# Side-chain edits in a minibinder against a PIN domain protein

The target was a PIN domain-containing protein from Streptomycetaceae.

Target sequence: MGPTCYVLDCEAFSRTVLGDRVMLARLKDAHRSGIRVVTSSMTLIEAYHGRVKRAAWAWAMSRVVVEPVSREVAEAAVALLQDTGPHGHKYAIDAALAVIASRQRGGVVLFTSDEDDMGKLCGPGVRVVPL

Starting binder sequence: NPAPPTPAEKARFASLVRRLRAVKRELRRLGRPDARLDAEAYELGDQLFFLWNDTDFPAPANDRVARGLTD

Predicted structure:
């Protein structure tokens, strides 16, 4: 059974904004296959900077579903960070994304530049794939 | 360091913007999702973005692409 959801971390979303050909091919395959492409609201905040071109941002936004980091997601992320050891605040956004990824229905693939950290946060239910 | 747009690329850009706007207008008129029109809008959005991204269009084109994709 193939995946039903792709989850993008900040680097994956940033590469999508820049028109990275590997990410674009993945998004096109997802569209053709009916695979949801998801990221978190906090991932958007992390990825944005003043040099982002408006057209590229609009294009990337039109290709993903942005899931909110609700109080419930935040509480689960806090628990996740406690369980995986002292990470400090630099893993807060990754933890929220990992919670969101673990809650998608069906087979979930998460694209990341940091397989080790995301692998620890997501556990075995999410397939973590390098960029 | 992409090249400036050729006349053919300028014509294609204008055509893509017009077509995408027309598809989005029809979706608004219907007031509900339509699989065929949604797929067409998706493909036109990709063609418009990649044309813009691969070519050195003047600055106002950025805004036209952004509006086409968000409307």
């Amino acid at each position: 059974m193939g995946p039903t959801c792709y989850v993008l971390d900040c680097e994956a979303f940033s590469r999508t904004v820049l028109g990275d050909r590997v990410m674009l091919a993945r998004l096109k395959d997802a569209h053709r296959s009916g695979i949801r492409v998801v990221t978190s609201s906090m991932t958007l905040i992390e990825a944005y900077h003043g040099r982002v071109k408006r057209a590229a941002w609009a294009w990337a936004m039109s290709r993903v579903v942005v899931e909110p980091v609700s109080r419930e997601v935040a509480e689960a992320a806090v628990a996740l960070l406690q369980d995986t050891g002292p990470h400090g605040h630099k893993y807060a956004i990754d933890a929220a994304l990992a919670v969101i990824a673990s809650r998608q229905r069906g087979g979930v693939v998460l694209f990341t530049s940091d397989e080790d950290d995301m692998g620890k946060l997501c556990g075995p239910g999410v397939r973590v794939v390098p960029l | 360091n992409p090249a400036p747009p050729t006349p053919a690329e300028k014509a294609r850009f204008a055509s893509l913007v017009r077509r995408l706007r027309a598809v989005k207008r029809e979706l608004r008129r219907l007031g509900r999702p339509d699989a065929r029109l949604d797929a067409e809008a998706y493909e036109l959005g990709d063609q418009l973005f990649f044309l813009w991204n691969d070519t050195d269009f003047p600055a106002p084109a950025n805004d036209r692409v952004a509006r086409g994709l968000t409307d």

The structures and binding effects described here, however plausible, were computed rather than measured.

## Helices 2 and 3 around target W59

Design 1 applied F49L/N62W/L69W to the starting binder, the initial baseline. In binder helix 2, F49 had rested on target A56 and W59. In helix 3, N62 had hydrogen-bonded to the backbone of target A55, and L69 had lain against target A58 and W59. What these edits did was greatly reduce predicted binding. No reliable complex was modelled, perhaps because the two bulky tryptophans crowded the interface.

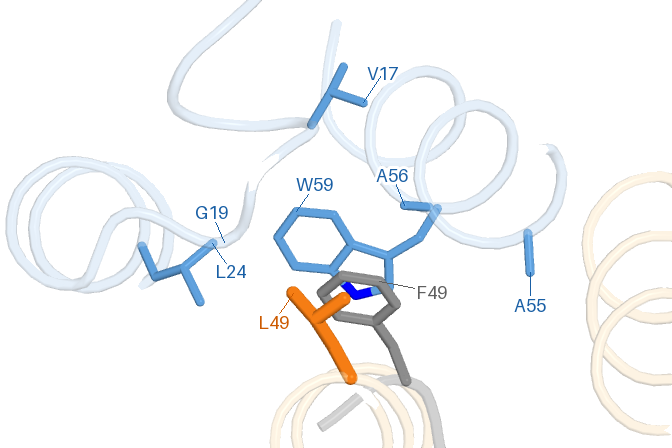
F49L near target L24, A56 and W59, with the old side chain gray, the new one orange and target residues blue. In every panel, a dashed line is a polar contact in that particular model; a bond that most other predictions lack is treated as absent in the text.

Design 2, N62Q/L69M, revisited the asparagine bonded to target A55 and the leucine on target A58 and W59. For this variant, the computed strength of binding shrank. Binder M69 kept the leucine's partners and F49 gained target G19, but Q62 only grazed target R54 and A55. Glutamine's extra methylene may have carried its amide out of hydrogen-bonding position.

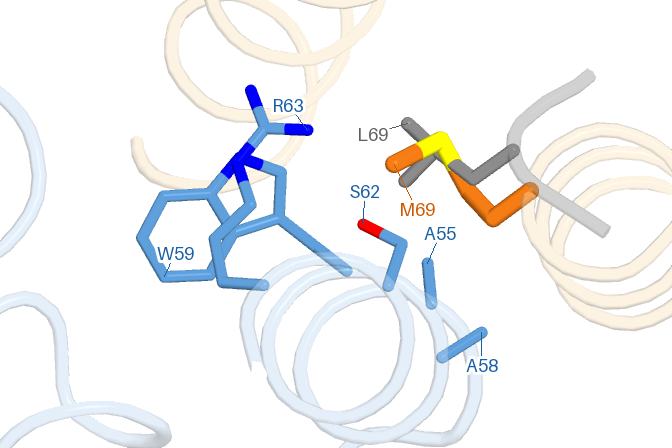
L69M beside target A58 and W59.

Design 3, D46F, replaced a helix 2 aspartate that had formed a hydrogen bond with target W59 and a salt bridge with target R63. Where this edit was made, predicted affinity fell steeply. The binder could not be placed with confidence, plausibly because a phenyl ring can supply neither polar interaction.

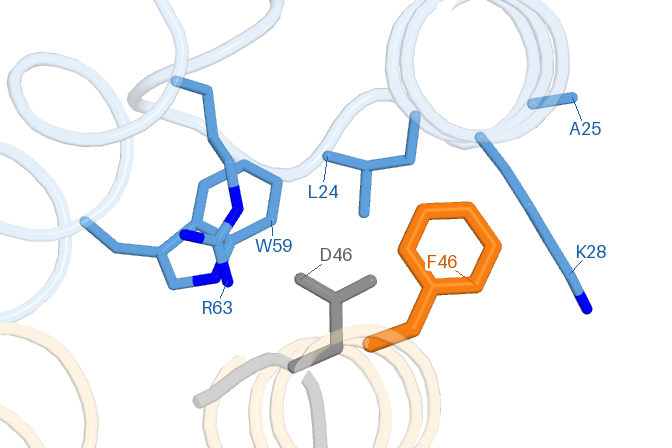
D46F with target K28, W59 and R63.

Design 4 carried Y42E/N62D/A66S. Binder Y42, in helix 2, had leaned on target H31 and R63, with a backbone hydrogen bond to the latter; N62 had bonded to target A55, and A66 had touched target R54. Set against the baseline, the variant was far inferior in predicted binding. It yielded no dependable structure from which to apportion blame, and the starting binder remained the baseline.

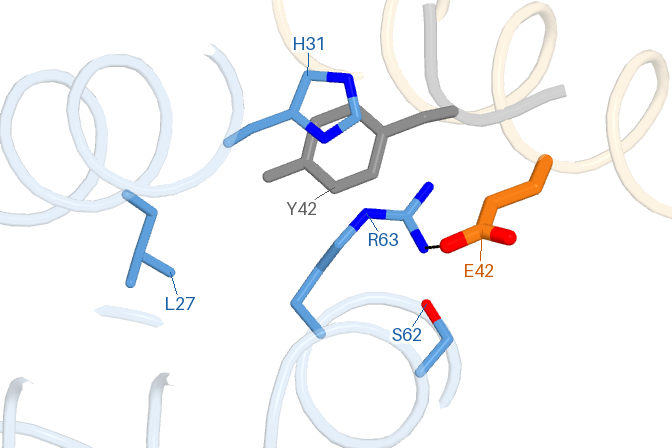
Y42E beside target H31 and R63.

## The target surface around R54 and L24

Design 5 altered the binder by A14D/N53L/N62D. Neither A14 in helix 1 nor N53 in helix 2 had touched the target consistently, whereas N62 had bonded to the backbone of target A55. The modelled grip was greatly tightened, and this design became the baseline. Binder D62 hydrogen-bonded to the backbone of both target R54 and A55 and lay against R54. Binder L53 brushed target R21 and L24, and T70 reached target A58. Better backbone bonding or added nonpolar surface may have helped, but no edit could be credited alone.

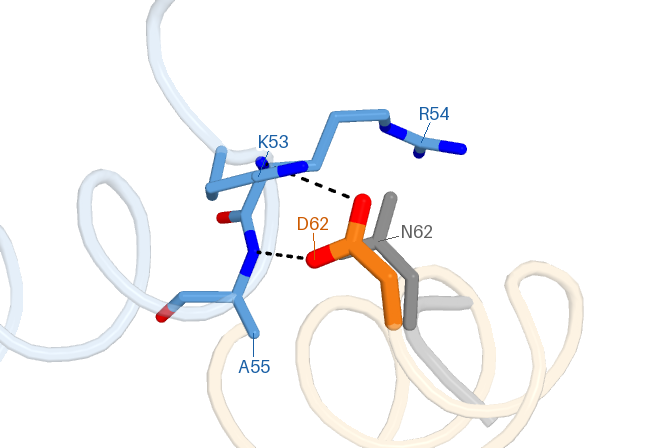
N62D beside target K53, R54 and A55.

Design 6, P7S/A66S, changed a helix 1 proline with no lasting target contact and the helix 3 alanine against target R54. The pair sharply weakened predicted binding. Binder S66 still met target R54, but T70 lost target A58. Serine is more polar and less helix-favoring than alanine, which may have mattered, although these small contact changes did not explain so large a loss.

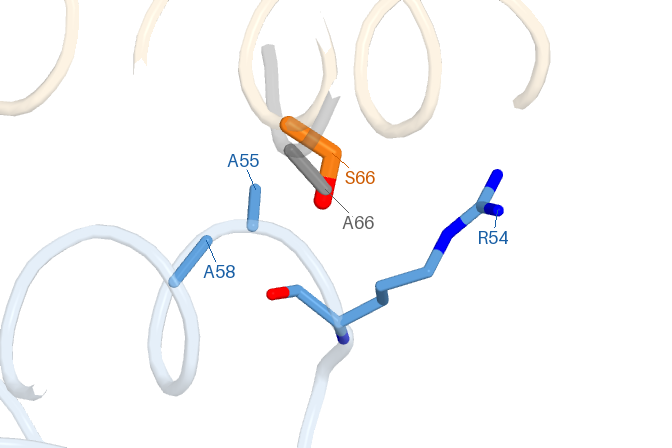
A66S near target R54, A55 and A58.

Design 7, F49I/W52I, replaced two aromatics in helix 2. Binder F49 had covered target A55, A56 and W59, and W52 had lain on target K53 and A55. The effect was to reduce computed binding. Binder I49 lost target A55, while I52 touched that residue and made a backbone hydrogen bond to target K53. Binder Y42 gained a hydrogen bond to the backbone of target L27, and E43 a salt bridge to target K28, but these apparently could not replace the broad ring surfaces.

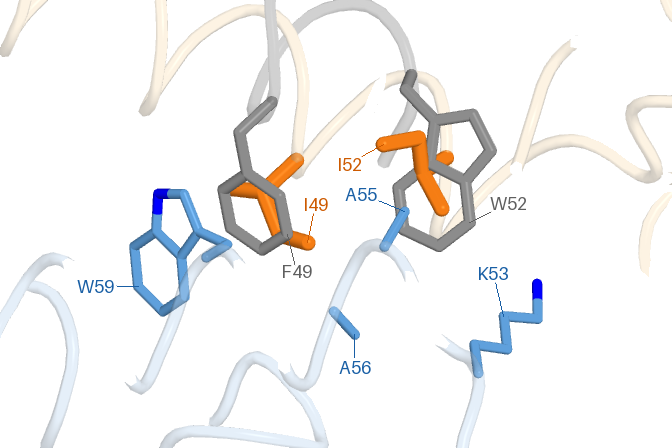
F49I/W52I with target K53, A55, A56 and W59.

Design 8 carried F50D/D62R/V65I. Binder F50, in helix 2, had sat against target L24 and W59; in helix 3, D62 had bonded to target R54 and A55, and V65 had touched target A55. For this variant, predicted binding strength shrank drastically, and no trustworthy arrangement emerged. A carboxylate on a nonpolar patch and an arginine near target R54 were both plausible liabilities.

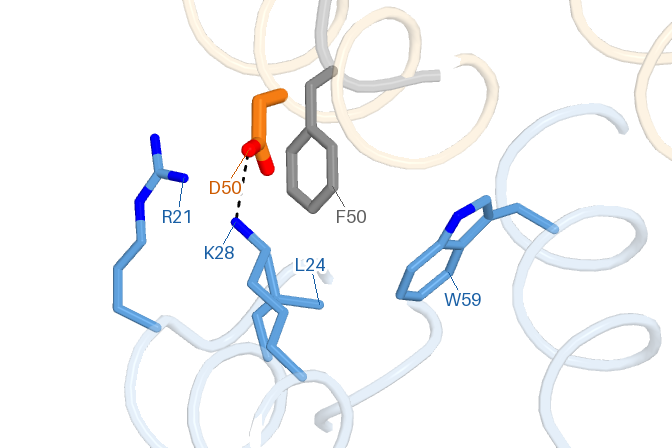
F50D among target R21, L24, K28 and W59.

Design 9, D63W, replaced the helix 3 aspartate that had formed a salt bridge with target R54. With this edit, expected affinity dropped far below the baseline's. The new contacts were uncertain, but a large neutral indole could not have preserved the charge pairing, a likely cause of the loss.

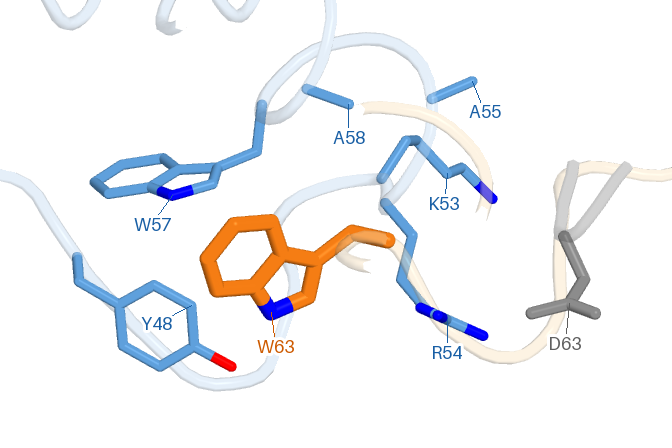
D63W overlaid on the baseline's pose, near target K53, R54 and W57.

## Contacts from target H31 to R54

Design 10, Y42H, exchanged the tyrosine lying against target H31 and R63 for a smaller ring. Compared with the baseline, its predicted binding proved superior, and the edit was carried forward. Binder H42 retained the packing and the backbone hydrogen bond, and added a hydrogen bond to target R63. The imidazole probably offered a flat surface together with a better-placed polar atom.

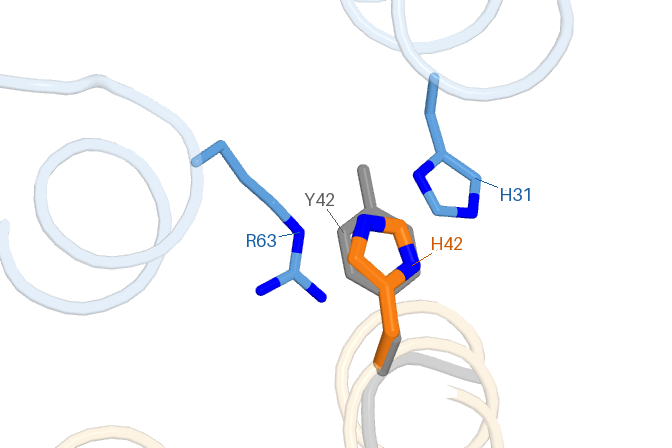
Y42H with target H31 and R63.

Design 11 altered the binder by F49I/D63G, removing the ring on target A55, A56 and W59 and the carboxylate paired with target R54. The computed grip was thereby much loosened. Binder I49 kept the ring's partners, but G63 scarcely reached target R54; F50 also lost target W59, and L69 lost target A58. The missing salt bridge and glycine's flexibility within a helix probably contributed, although neither edit was tested alone.

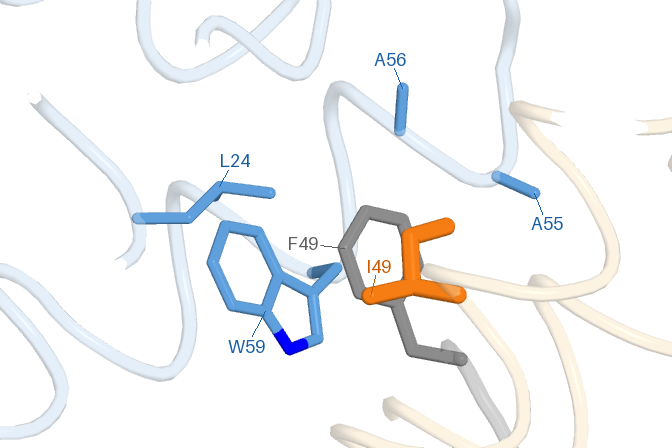
F49I near target L24, A55, A56 and W59.

Design 12, A66E/L69M/T70V, edited helix 3 and the following loop. Binder A66 had touched target R54, L69 target A58 and W59, and T70 target A58. The combination severely weakened predicted binding and left the binder's placement unresolved. Glutamate might have paired with the arginine, but the site may have lacked room for it.

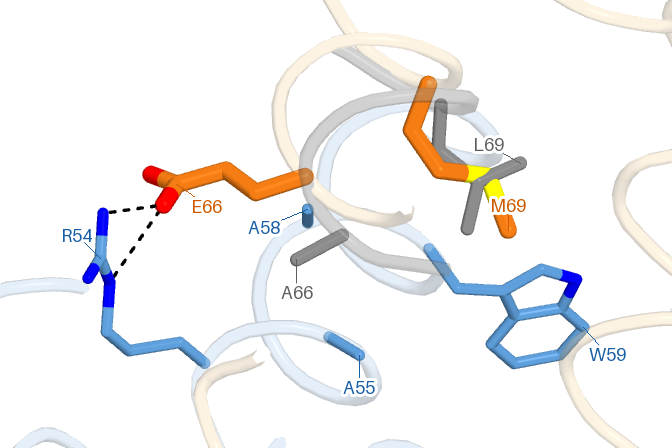
A66E/L69M beside target R54, A58 and W59.

Design 13, D46Y/D62Y, replaced the aspartate that had engaged target W59 and R63 and the one bonded to the backbone of target R54 and A55. What the tyrosines did was cut modelled binding heavily. No convincing complex formed in the prediction, consistent with one or both sites needing a compact polar group.

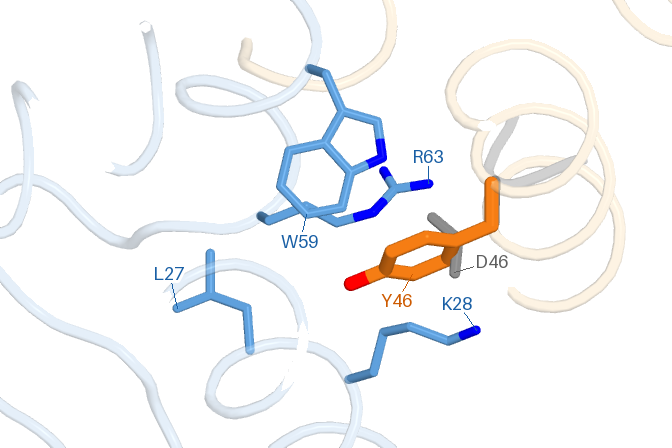
D46Y overlaid on the baseline's pose, near target K28, W59 and R63.

## The target backbone at R54 and A55

Design 14, D62I, changed only the aspartate hydrogen-bonded to this stretch of target backbone. For this variant, the predicted strength of binding diminished greatly, with no well-defined binding mode. Isoleucine's side chain cannot form hydrogen bonds, which suggested that nonpolar contact alone was insufficient here.

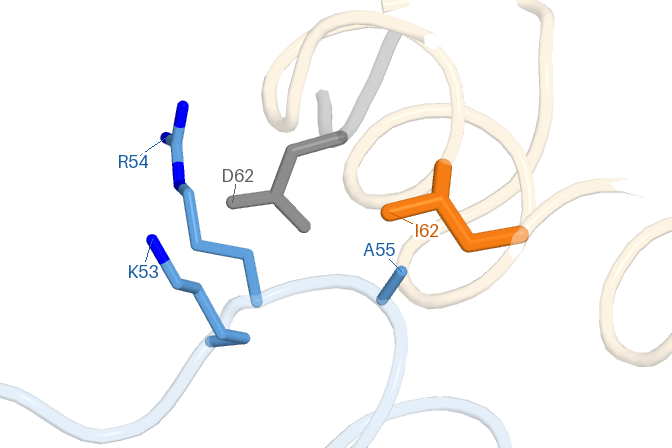
D62I overlaid on the baseline's pose, beside target K53, R54 and A55.

Design 15, D62N/D71N, changed the same backbone-bonded aspartate and the binder's terminal residue, which had no stable target contact. Where these edits were made, predicted affinity climbed, and the design became the baseline. Binder N62 kept the bonds to target R54 and A55, while N71 remained unengaged. Binder F49 gained target L24 and L53 settled against target R21, although T70 left target A58. Position 62 thus seemed to need a short hydrogen-bonding group more than a charge, but either edit could have produced the gain.

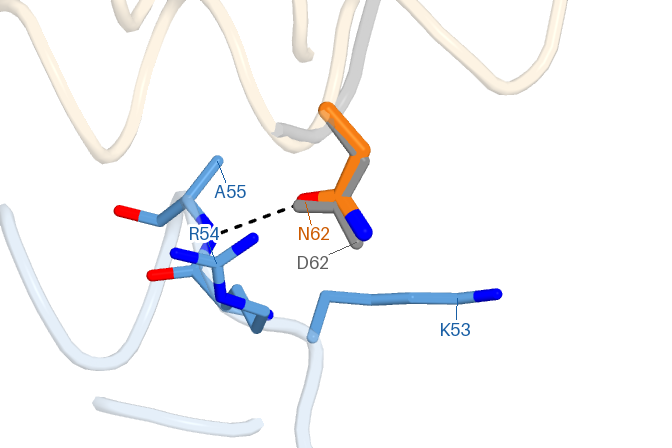
D62N with target K53, R54 and A55.

## Helix 2 against target R21, H31 and R63

Design 16, L53A, shortened the leucine resting on target R21. Against the baseline, its computed binding was found to be far inferior. Binder A53 made no persistent target contact, so leucine's reach probably mattered, perhaps by covering the nonpolar stem of the arginine. This also suggested that N53L had contributed to design 5.

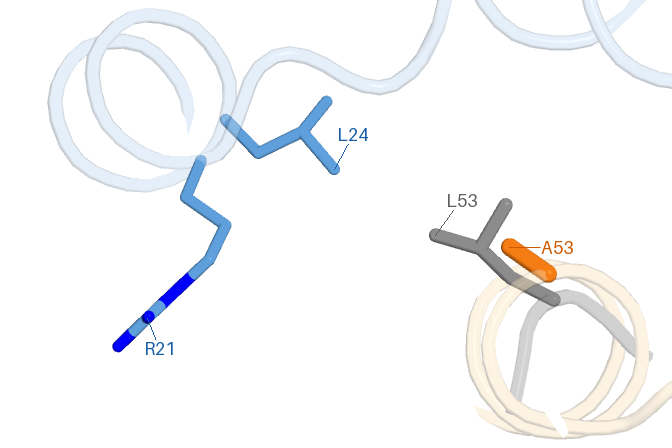
L53A beside target R21 and L24.

Design 17 altered the binder by D46L, again replacing the polar partner of target W59 and R63. The predicted grip was greatly loosened, and no contacts could be assigned reliably. Leucine roughly resembles aspartate in shape, so lost charge and hydrogen bonding explained the three substitutions at this position better than bulk alone.

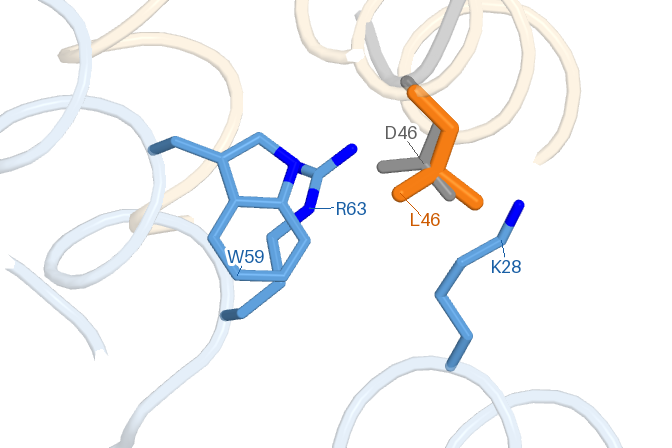
D46L overlaid on the baseline's pose, with target K28, W59 and R63.

Design 18, H42Y, restored tyrosine where the baseline's histidine had packed against target H31 and R63, with a hydrogen bond to H31 and a backbone one to R63. The edit strongly weakened predicted binding. Binder Y42 kept these contacts except the hydrogen bond to target H31. Elsewhere, binder F49 lost target A55, and R67 approached the like-charged target R54. As in design 10, histidine's additional hydrogen bonding was its likely advantage.

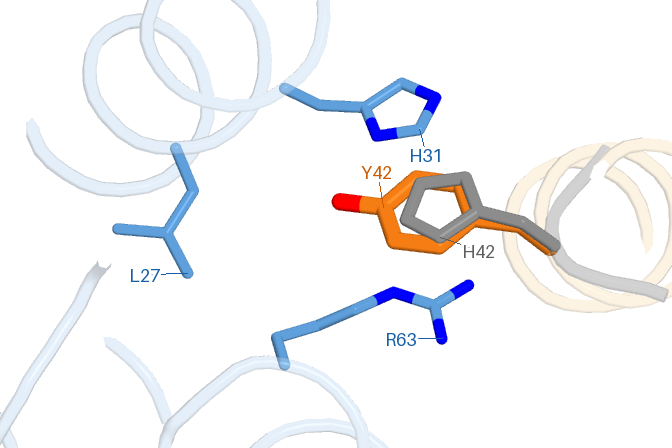
H42Y near target L27, H31 and R63.

## The interface as a whole

Design 15 ranked best in the series. It differed from the start by A14D/Y42H/N53L/D71N, was predicted to bind far better, and had a confidently modelled interface.

Its sequence: NPAPPTPAEKARFDSLVRRLRAVKRELRRLGRPDARLDAEAHELGDQLFFLWLDTDFPAPANDRVARGLTN

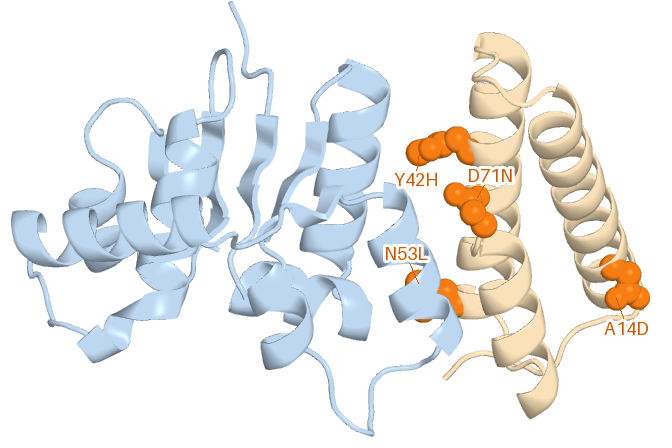
The final complex, with the target pale blue, the binder pale orange and side chains differing from the start as orange spheres.

On binder helix 2, the predictions favored histidine at 42 against target H31 and R63, aspartate at 46 for target W59 and R63, and leucine at 53 on target R21. On helix 3, they favored asparagine or aspartate at 62 for the backbone of target R54 and A55, and aspartate at 63 for the charge of target R54. Single edits supported the importance of each position.

The evidence for the remaining packing came only from combined edits. It favored aromatics at binder 49, 50 and 52, spread across target L24, K53, A55 and W59, and nonpolar V65, A66 and L69 along the target helix from R54 to W59. Binder D54 also formed a salt bridge with target R21, but was never varied.

Above all, the predictions disfavored hydrophobic replacements at binder 46, 62 and 63, a shortened side chain at 53, and tyrosine in place of histidine at 42.